The target is large ribosomal subunit protein uL23 from Borrelia garinii subsp. bavariensis.

Target sequence: MKAYDIIVSPMLTEKTNTQRESINVYVFKVNKRANKKEVGAAIKELFNVTPVSCNLLNIKSKAKVVVSRRGYPIGKGKTSSWKKAYVYLKKEDKIDIF

Starting minibinder sequence: SEEEEEEEDAEEVKRLKRRFEEVIRELAGISALLARQARALYYMLDNVLKIEDPEERRQTIEFHKRRLRKFEREIRKARQ

Structure prediction before any mutation:
């Protein structure tokens, strides 16, 4: 599995932004099949940093109202089921794509 | 509709991929570090259309657009 198949996308919420700024933890959506070792190796390959640790959580789908670009409801759907990775870095390291 | 939102996002991703390809080429002559960062984001774009939640997909597209603009600024700085 290639590094960009393991690391799907960054998570960009107010909570994750705060965590990144305060405790240098980076939160990513990762492949459901990925394990901690694969996530760590992928981070090293993509961003040239070695994580101190990685914690993975499975996140279940939730029902939601789907909203258009302009904010109008356009239907009902579900959030994706996915795996969340908390990637902890040394204070001197950072992932500079945020 | 949800299908219209997906089509709009797909077109946006195609435009972003072309812009990232140009930016990567220019950064390769300026900074290997910036080029590596841009390439990582470029490959991650292939995952954006797999995001089922339209709000999450749009937020991720906007993240890539912000990063692209940052790279474009670095290229302009290097040309001064």
């Amino acid at each position: 599995m290639k590094a960009y198949d393991i690391i799907v996308s960054p998570m960009l919420t107010e909570k994750t932004n705060t965590q990144r700024e305060s405790i240098n933890v980076y939160v990513f959506k990762v492949n459901k099949r990925a394990n901690k070792k694969e996530v760590g190796a992928a981070i090293k390959e993509l961003f040239n940093v070695t994580p101190v640790s990685c914690n993975l959580l499975n996140i279940k789908s939730k029902a939601k109202v789907v909203v258009s670009r302009r904010g109008y409801p356009i239907g009902k759907g579900k959030t994706s089921s996915w795996k969340k990775a908390y990637v902890y870095l040394k204070k001197e390291d950072k992932i500079d794509i945020f | 509709s949800e299908e219209e939102e997906e089509e709009e996002d797909a077109e946006e991703v195609k435009r972003l991929k072309r812009r990232f390809e140009e930016v990567i080429r220019e950064l390769a002559g300026i900074s290997a570090l910036l080029a590596r960062q841009a390439r990582a984001l470029y490959y991650m774009l292939d995952n954006v259309l797999k995001i089922e939640d339209p709000e999450e997909r749009r937020q991720t597209i906007e993240f890539h657009k912000r990063r692209l603009r940052k790279f474009e600024r670095e290229i302009r700085k290097a040309r001064q």

All structures here, and the binding outcomes drawn from them, are computed rather than measured.

## Mutant 1: E55D and R66N

The E55D/R66N mutant is set against the starting design, and its predicted binding is about the same. Both positions lie in the binder's helix 3. Aspartate is shorter than glutamate but has the same charge, and Asp55 keeps the salt bridge to target Lys64. Arg66 only grazes target Leu12, so little is given up when Asn66 makes no lasting contact. Neither mutation is kept.

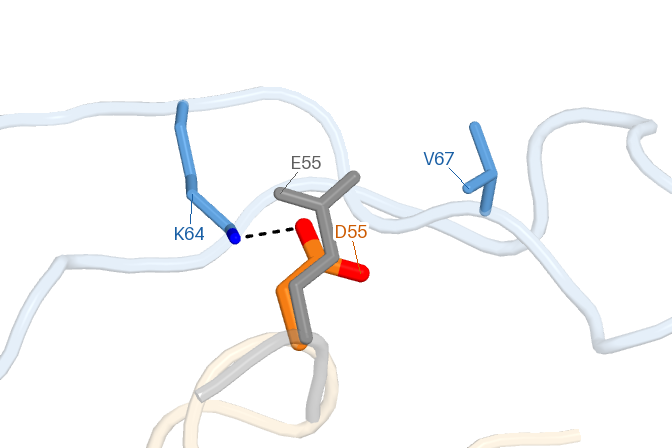
E55D is shown with target Lys64 and Val67, with the old side chain gray, the new one orange and target residues blue. These views use one predicted model apiece and draw its polar contacts as dashes; the text goes by what most predictions agree on, which may be fewer bonds.

## Mutant 2: F63W

Relative to the starting design, F63W gives a roughly equivalent binder in the prediction. Phe63, in helix 3, rests against a hydrophobic patch formed by target Pro10, Leu12, Ile97 and Phe98. Tryptophan retains Pro10 and Ile97 and adds a hydrogen bond to the Ile97 backbone, but loses Leu12 and Phe98. These gains and losses, with others nearby, appear to cancel. Phe63 stays.

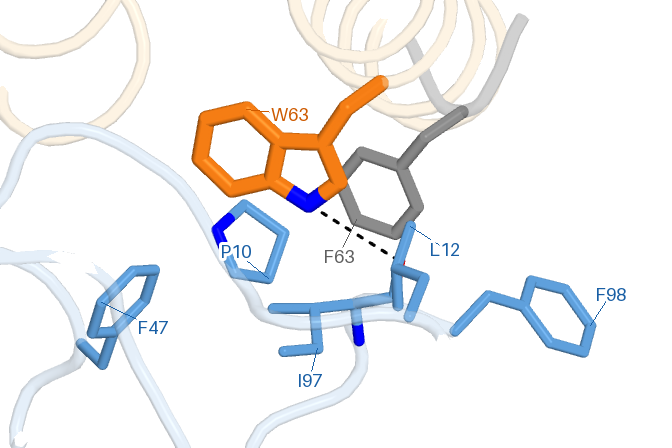
F63W is shown with target Pro10, Leu12, Phe47, Ile97 and Phe98.

## Mutant 3: F63K

According to the model, F63K likely diminishes binding. With lysine replacing the ring that lay against target Pro10, Leu12, Ile97 and Phe98, the binder can no longer be placed reliably. Since tryptophan is tolerated, this patch probably needs a large nonpolar surface and accommodates a charge poorly. The mutation is dropped.

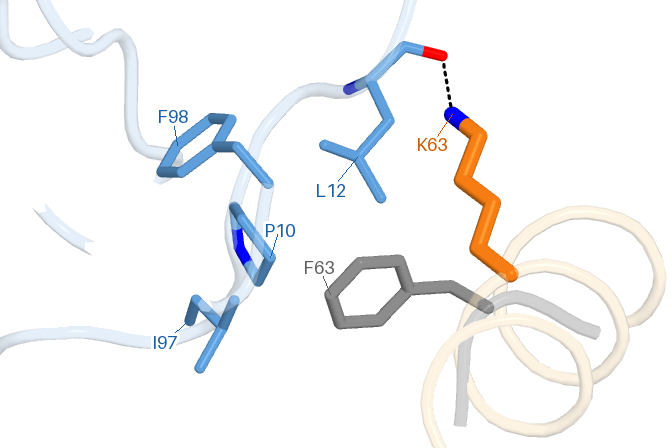
F63K is shown with target Pro10, Leu12, Ile97 and Phe98.

## Mutant 4: L41W and N47A

The L41W/N47A mutant is compared with the starting design, and its predicted binding is inferior. In helix 2, Leu41 touches target Ile97, while Asn47 hydrogen-bonds to the backbone of target Tyr4 and Val8. The mutant yields no trustworthy complex. Tryptophan may be too bulky, and alanine has no side-chain amide for hydrogen bonding, but the effects cannot be separated. Both mutations are dropped.

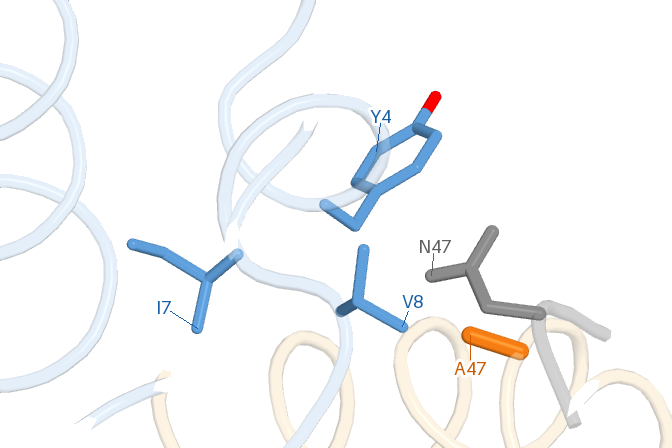
N47A is shown with target Tyr4, Ile7 and Val8.

## Mutant 5: E8K

E8K leaves the design about as good a binder in the prediction. Glu8, in helix 1, forms a salt bridge with target Arg69, whereas Lys8 makes no persistent contact. The bridge from binder Glu55 to target Lys64 also disappears. These ion pairs seem to contribute little, as is common where water competes for the charges. Glu8 stays.

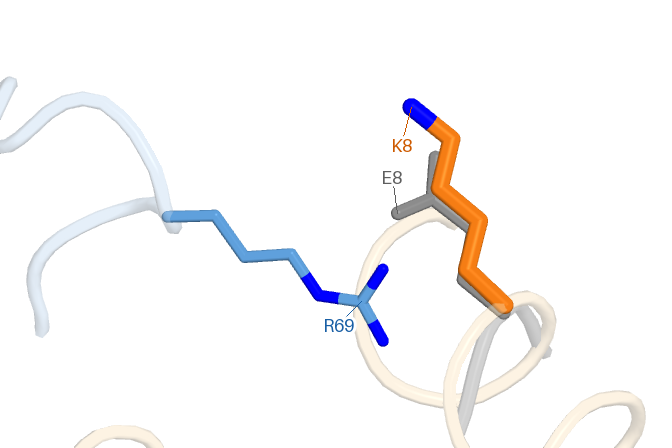
E8K is shown with target Arg69.

## Mutant 6: M44L

The model indicates that M44L likely enhances binding. Met44, in helix 2, lies against target Ser9 and Pro10, while leucine meets target Tyr4 and Ile7 instead. The branched, less flexible side chain may fit this nonpolar surface better, enough to outweigh the loss of binder Arg67's contacts with target Ile97 and binder Glu5's bridge to target Arg69. This becomes the best design so far.

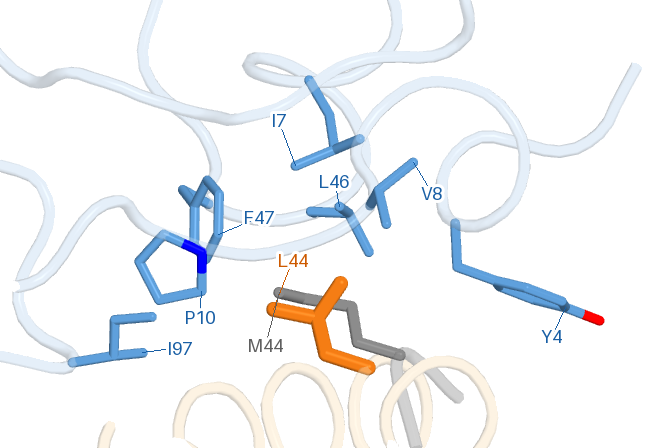
M44L is shown with target residues including Tyr4, Ile7 and Pro10.

## Mutant 7: R36K

When the R36K mutant is set against the best design so far, its predicted binding is indistinguishable. Arg36, in helix 2, leans on target Asn48, whereas lysine only brushes target Glu45, Leu46 and Asn48. Binder Glu5 and Arg67 regain contacts elsewhere. Either long, positive side chain seems acceptable here, and Arg36 stays.

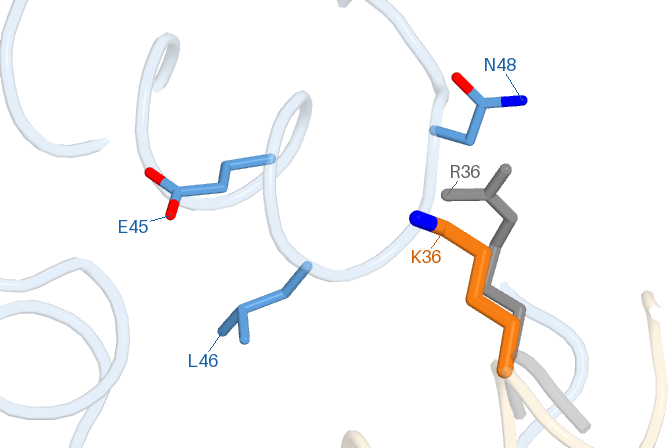
R36K is shown with target Glu45, Leu46 and Asn48.

## Mutant 8: D53E

Relative to the best design so far, D53E is predicted to make a better binder. Asp53, in the loop between helices 2 and 3, forms a salt bridge with target Lys64. Glu53 has no stable partner, but its neighbor Glu52 gains a hydrogen bond to the backbone of target Ser80. The benefit may therefore be indirect, arising from how the loop sits. D53E is carried forward.

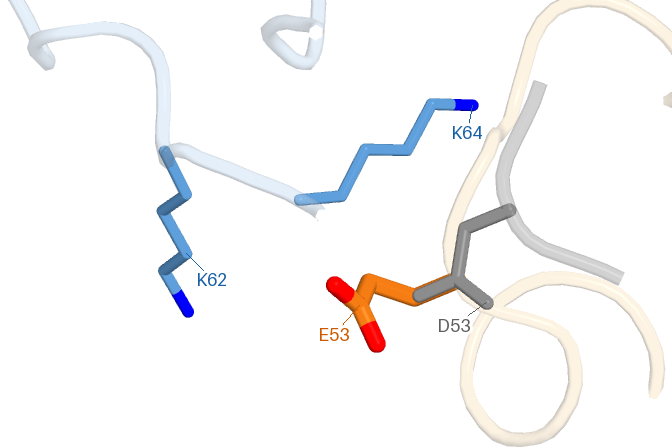
D53E is shown with target Lys62 and Lys64.

## Mutant 9: E56D

Judging from the model, E56D likely weakens binding. Glu56, in helix 3, forms a salt bridge with target Lys29, and Asp56 holds no regular contact. In this setting the shorter side chain probably cannot reach the lysine, and a new contact between binder Gln37 and target Ile97 does not compensate. The mutant is set aside.

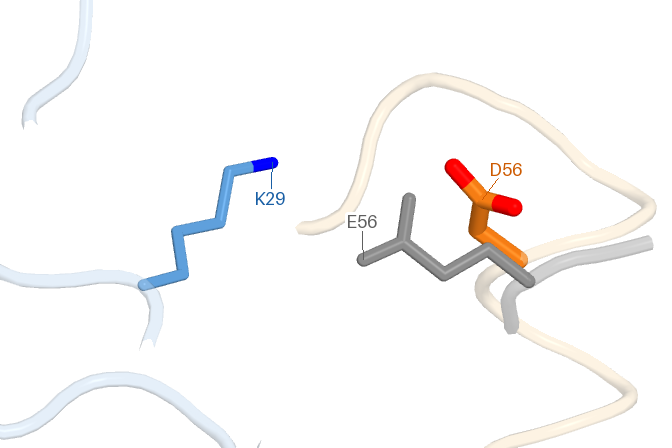
E56D is shown with target Lys29.

## Mutant 10: L41V

The L41V mutant is weighed against the best design so far, and its predicted binding is far inferior. Leu41 contacts target Ile97 from helix 2, and with valine the model finds no dependable binding arrangement. Hydrophobicity alone is evidently not enough. Valine is shorter and less favorable in a helix, so it may disturb both the contact and the binder's own packing. Leu41 stays.

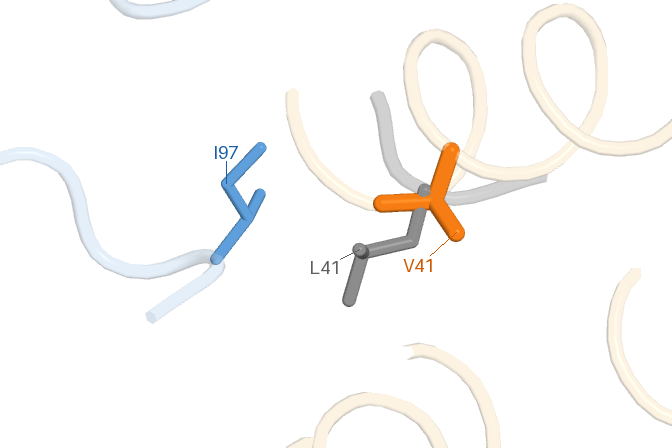
L41V is shown with target Ile97.

## Mutant 11: Y43R and E56D

Together, Y43R and E56D make a poorer predicted binder than the best design so far. In helix 2, Arg43 lies against target Tyr4 as Tyr43 did, and adds a hydrogen bond to it. Asp56 again loses the bridge to target Lys29. Because E56D alone is unfavorable, it could account for the result without any harm from Y43R. The pair is dropped.

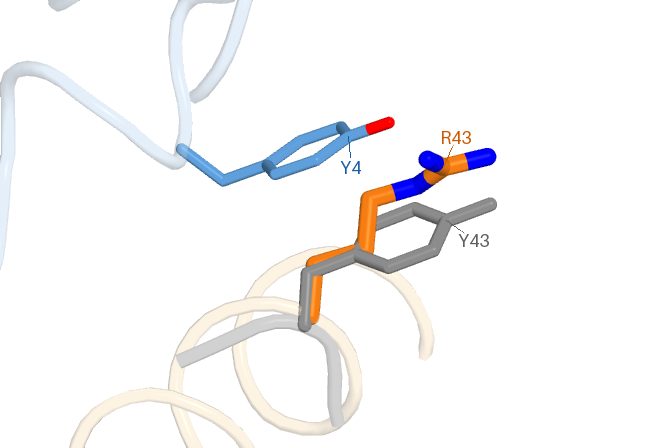
Y43R is shown with target Tyr4.

## Mutant 12: V48I and E56D

By the model's account, V48I with E56D likely improves binding. Asp56 still lacks the bridge to target Lys29, and neither valine nor isoleucine at position 48, in helix 2, consistently touches the target. Elsewhere, binder Leu44 gains contact with target Tyr4, and binder Arg67 hydrogen-bonds to the backbone of target Phe98.

This design differs from mutant 9 only by V48I, so the gain can be traced to isoleucine, which may adjust the packing within the binder. Both mutations are carried forward.

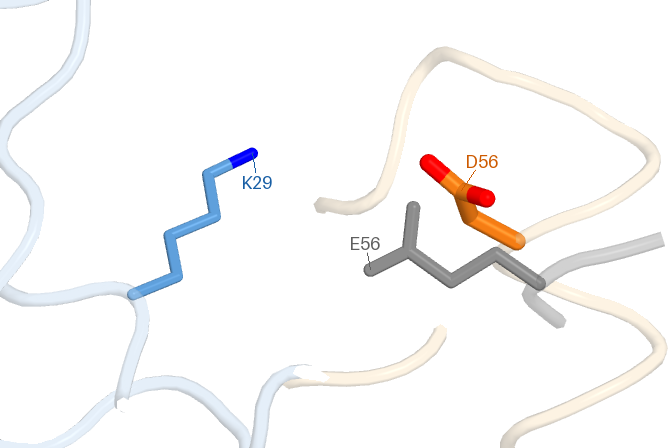
E56D is shown with target Lys29.

## Mutant 13: A40I

The A40I mutant is set against the best design so far, and its predicted binding is superior. Both side chains touch target Phe47 from helix 2, but isoleucine offers more nonpolar surface and probably fills the space better. The binder shifts, bringing its Gln37 against target Ile97, its Ile51 against target Val8 and its Lys50 into a salt bridge with target Asp5. Some contacts lapse, including that of binder Phe63 with target Ile97. A40I is kept.

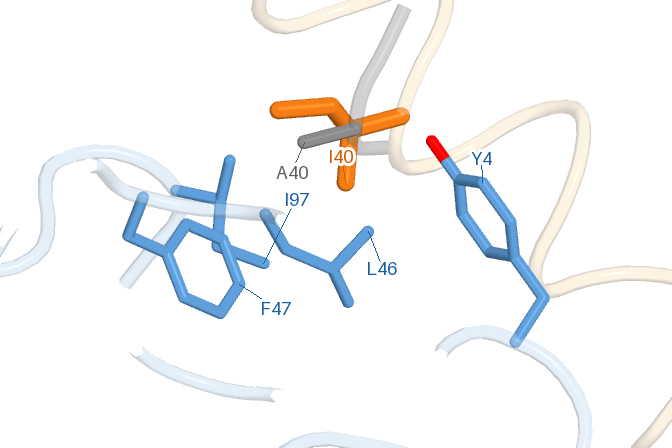
A40I is shown with target Tyr4, Leu46, Phe47 and Ile97.

## Mutant 14: L44F

Compared with the best design so far, L44F is expected to give a poorer binder. Leu44 meets target Tyr4 and Ile7, and phenylalanine also reaches target Val8, Phe47 and Ile97. However, binder Gln37, Ile51 and Glu52 lose contacts, even as others form. The rigid ring may push the binder out of its preferred seat, so touching more residues need not mean a better fit. Leu44 stays.

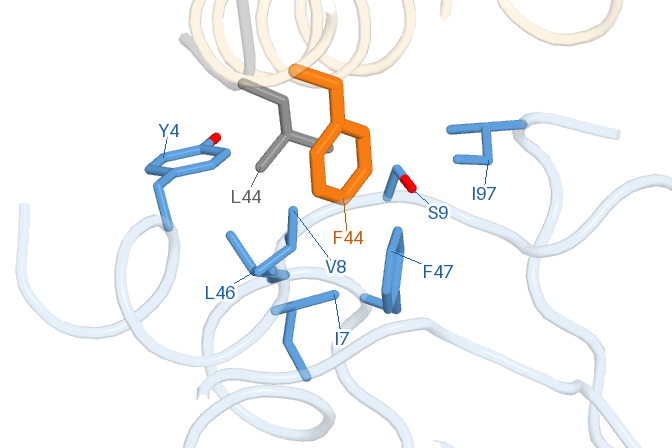
L44F is shown with target residues including Tyr4, Ile7, Val8, Phe47 and Ile97.

## Mutant 15: E52P

The model suggests that E52P likely reduces binding. In the binder's loop, Glu52 rests against target Ser81 and makes a backbone hydrogen bond to it. Proline touches target Lys78 and Ser81, but that bond is lost, as is the packing of binder Glu53 against target Ser80. Proline lacks an amide hydrogen and restricts the backbone, either of which could explain the result. Glu52 stays.

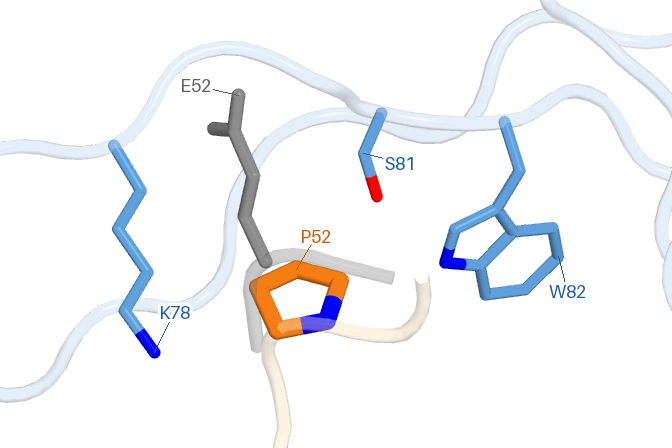
E52P is shown with target Lys78, Ser81 and Trp82.

## Mutant 16: Y43R

Y43R alone is tested against the best design so far, and its predicted binding is superior. Arginine, like tyrosine, lies against target Tyr4, and the contacts do not explain the gain. The failure of mutant 11, which paired this mutation with E56D in an earlier background, was thus a poor guide to its value. Y43R is carried forward.

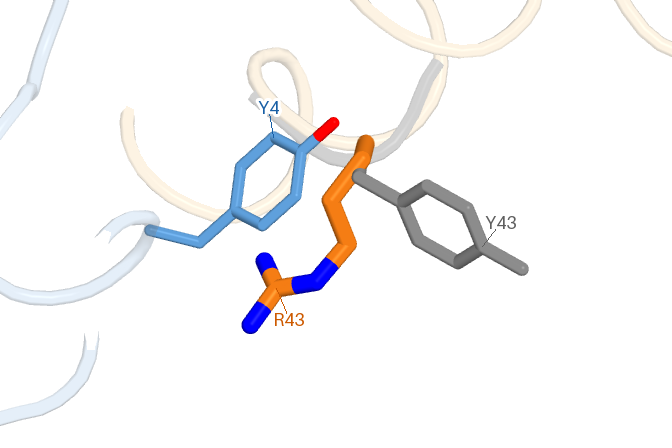
Y43R is shown with target Tyr4.

## Mutant 17: I40A

Relative to the best design so far, I40A makes a far poorer binder in the prediction. Ile40 touches target Phe47 and Ile97, whereas alanine reaches only Phe47. Binder Arg36 loses its hydrogen bond to the backbone of target Leu46, binder Ile51 leaves target Val8, and new contacts elsewhere do not compensate. This reversal supports the inference that nonpolar bulk here seats helix 2. Ile40 stays.

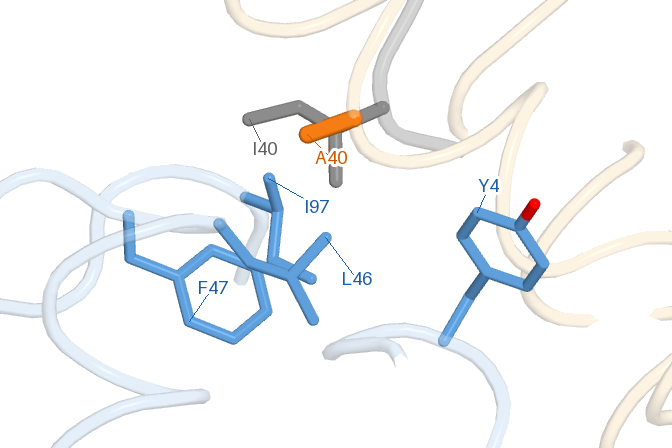
I40A is shown with target Tyr4, Leu46, Phe47 and Ile97.

## Mutant 18: L41P

According to the model, L41P likely diminishes binding greatly. The leucine that met target Ile97 is gone, and no credible complex emerges. Proline breaks a helix's backbone hydrogen bonding, so it probably distorts helix 2 as well as removing a hydrophobic contact. The mutation is dropped.

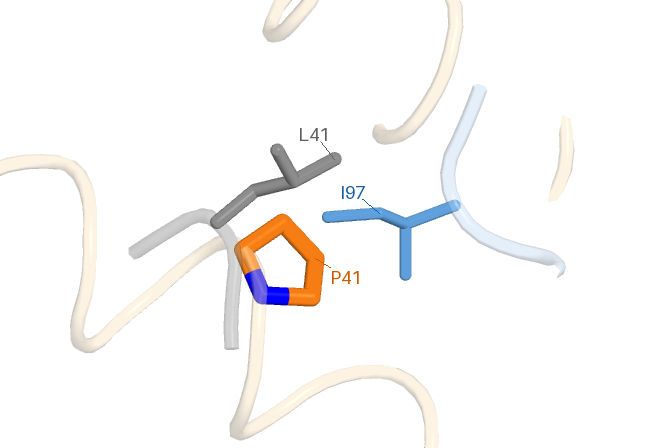
L41P is shown with target Ile97.

## The final design

The best design overall is mutant 16, which carries A40I, Y43R, M44L, V48I, D53E and E56D. Its interface is modelled with confidence, and it is predicted to bind far better than the starting design.

Final sequence: SEEEEEEEDAEEVKRLKRRFEEVIRELAGISALLARQARILYRLLDNILKIEEPEDRRQTIEFHKRRLRKFEREIRKARQ

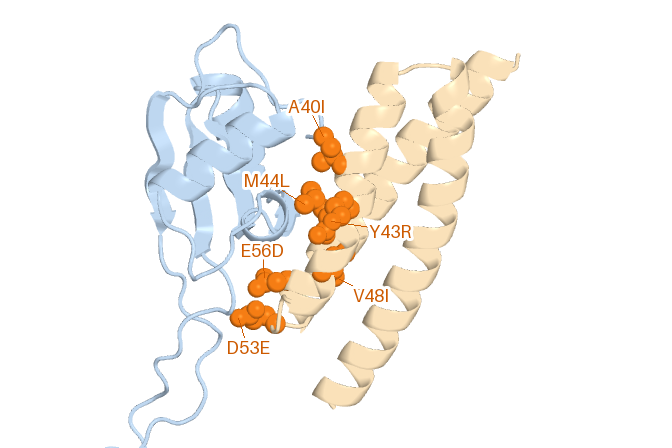
The final complex is shown with the target pale blue, the binder pale orange and the side chains that differ from the start as orange spheres.

## What the target wants from a binder

The predictions favor well-fitted aliphatic side chains on binder helix 2: Ile40 against target Phe47 and Ile97, Leu41 against target Ile97, and Leu44 against target Tyr4 and Ile7. Binder Arg43 is preferred beside target Tyr4, and binder Ile48 seems to help indirectly. On helix 3, position 63 favors an aromatic ring near target Pro10.

Polar contacts surround this core. Binder Asn47 hydrogen-bonds to the backbone of target Tyr4 and Ile7, though its contribution is never isolated. In the final loop, Glu52 engages target Ser81, and Glu53 now bonds to target Ser80 and Ser81. Binder Asp56 ends up against target Lys29 and Trp82, although E56D alone is unfavorable. The binder's salt bridges from positions 8 and 55 appear dispensable.

The predictions argue against alanine at binder position 40, valine or proline at 41, phenylalanine at 44, proline at 52 and lysine at 63. Above all, they favor an intact helix 2 whose hydrophobic side chains match the target in size and shape.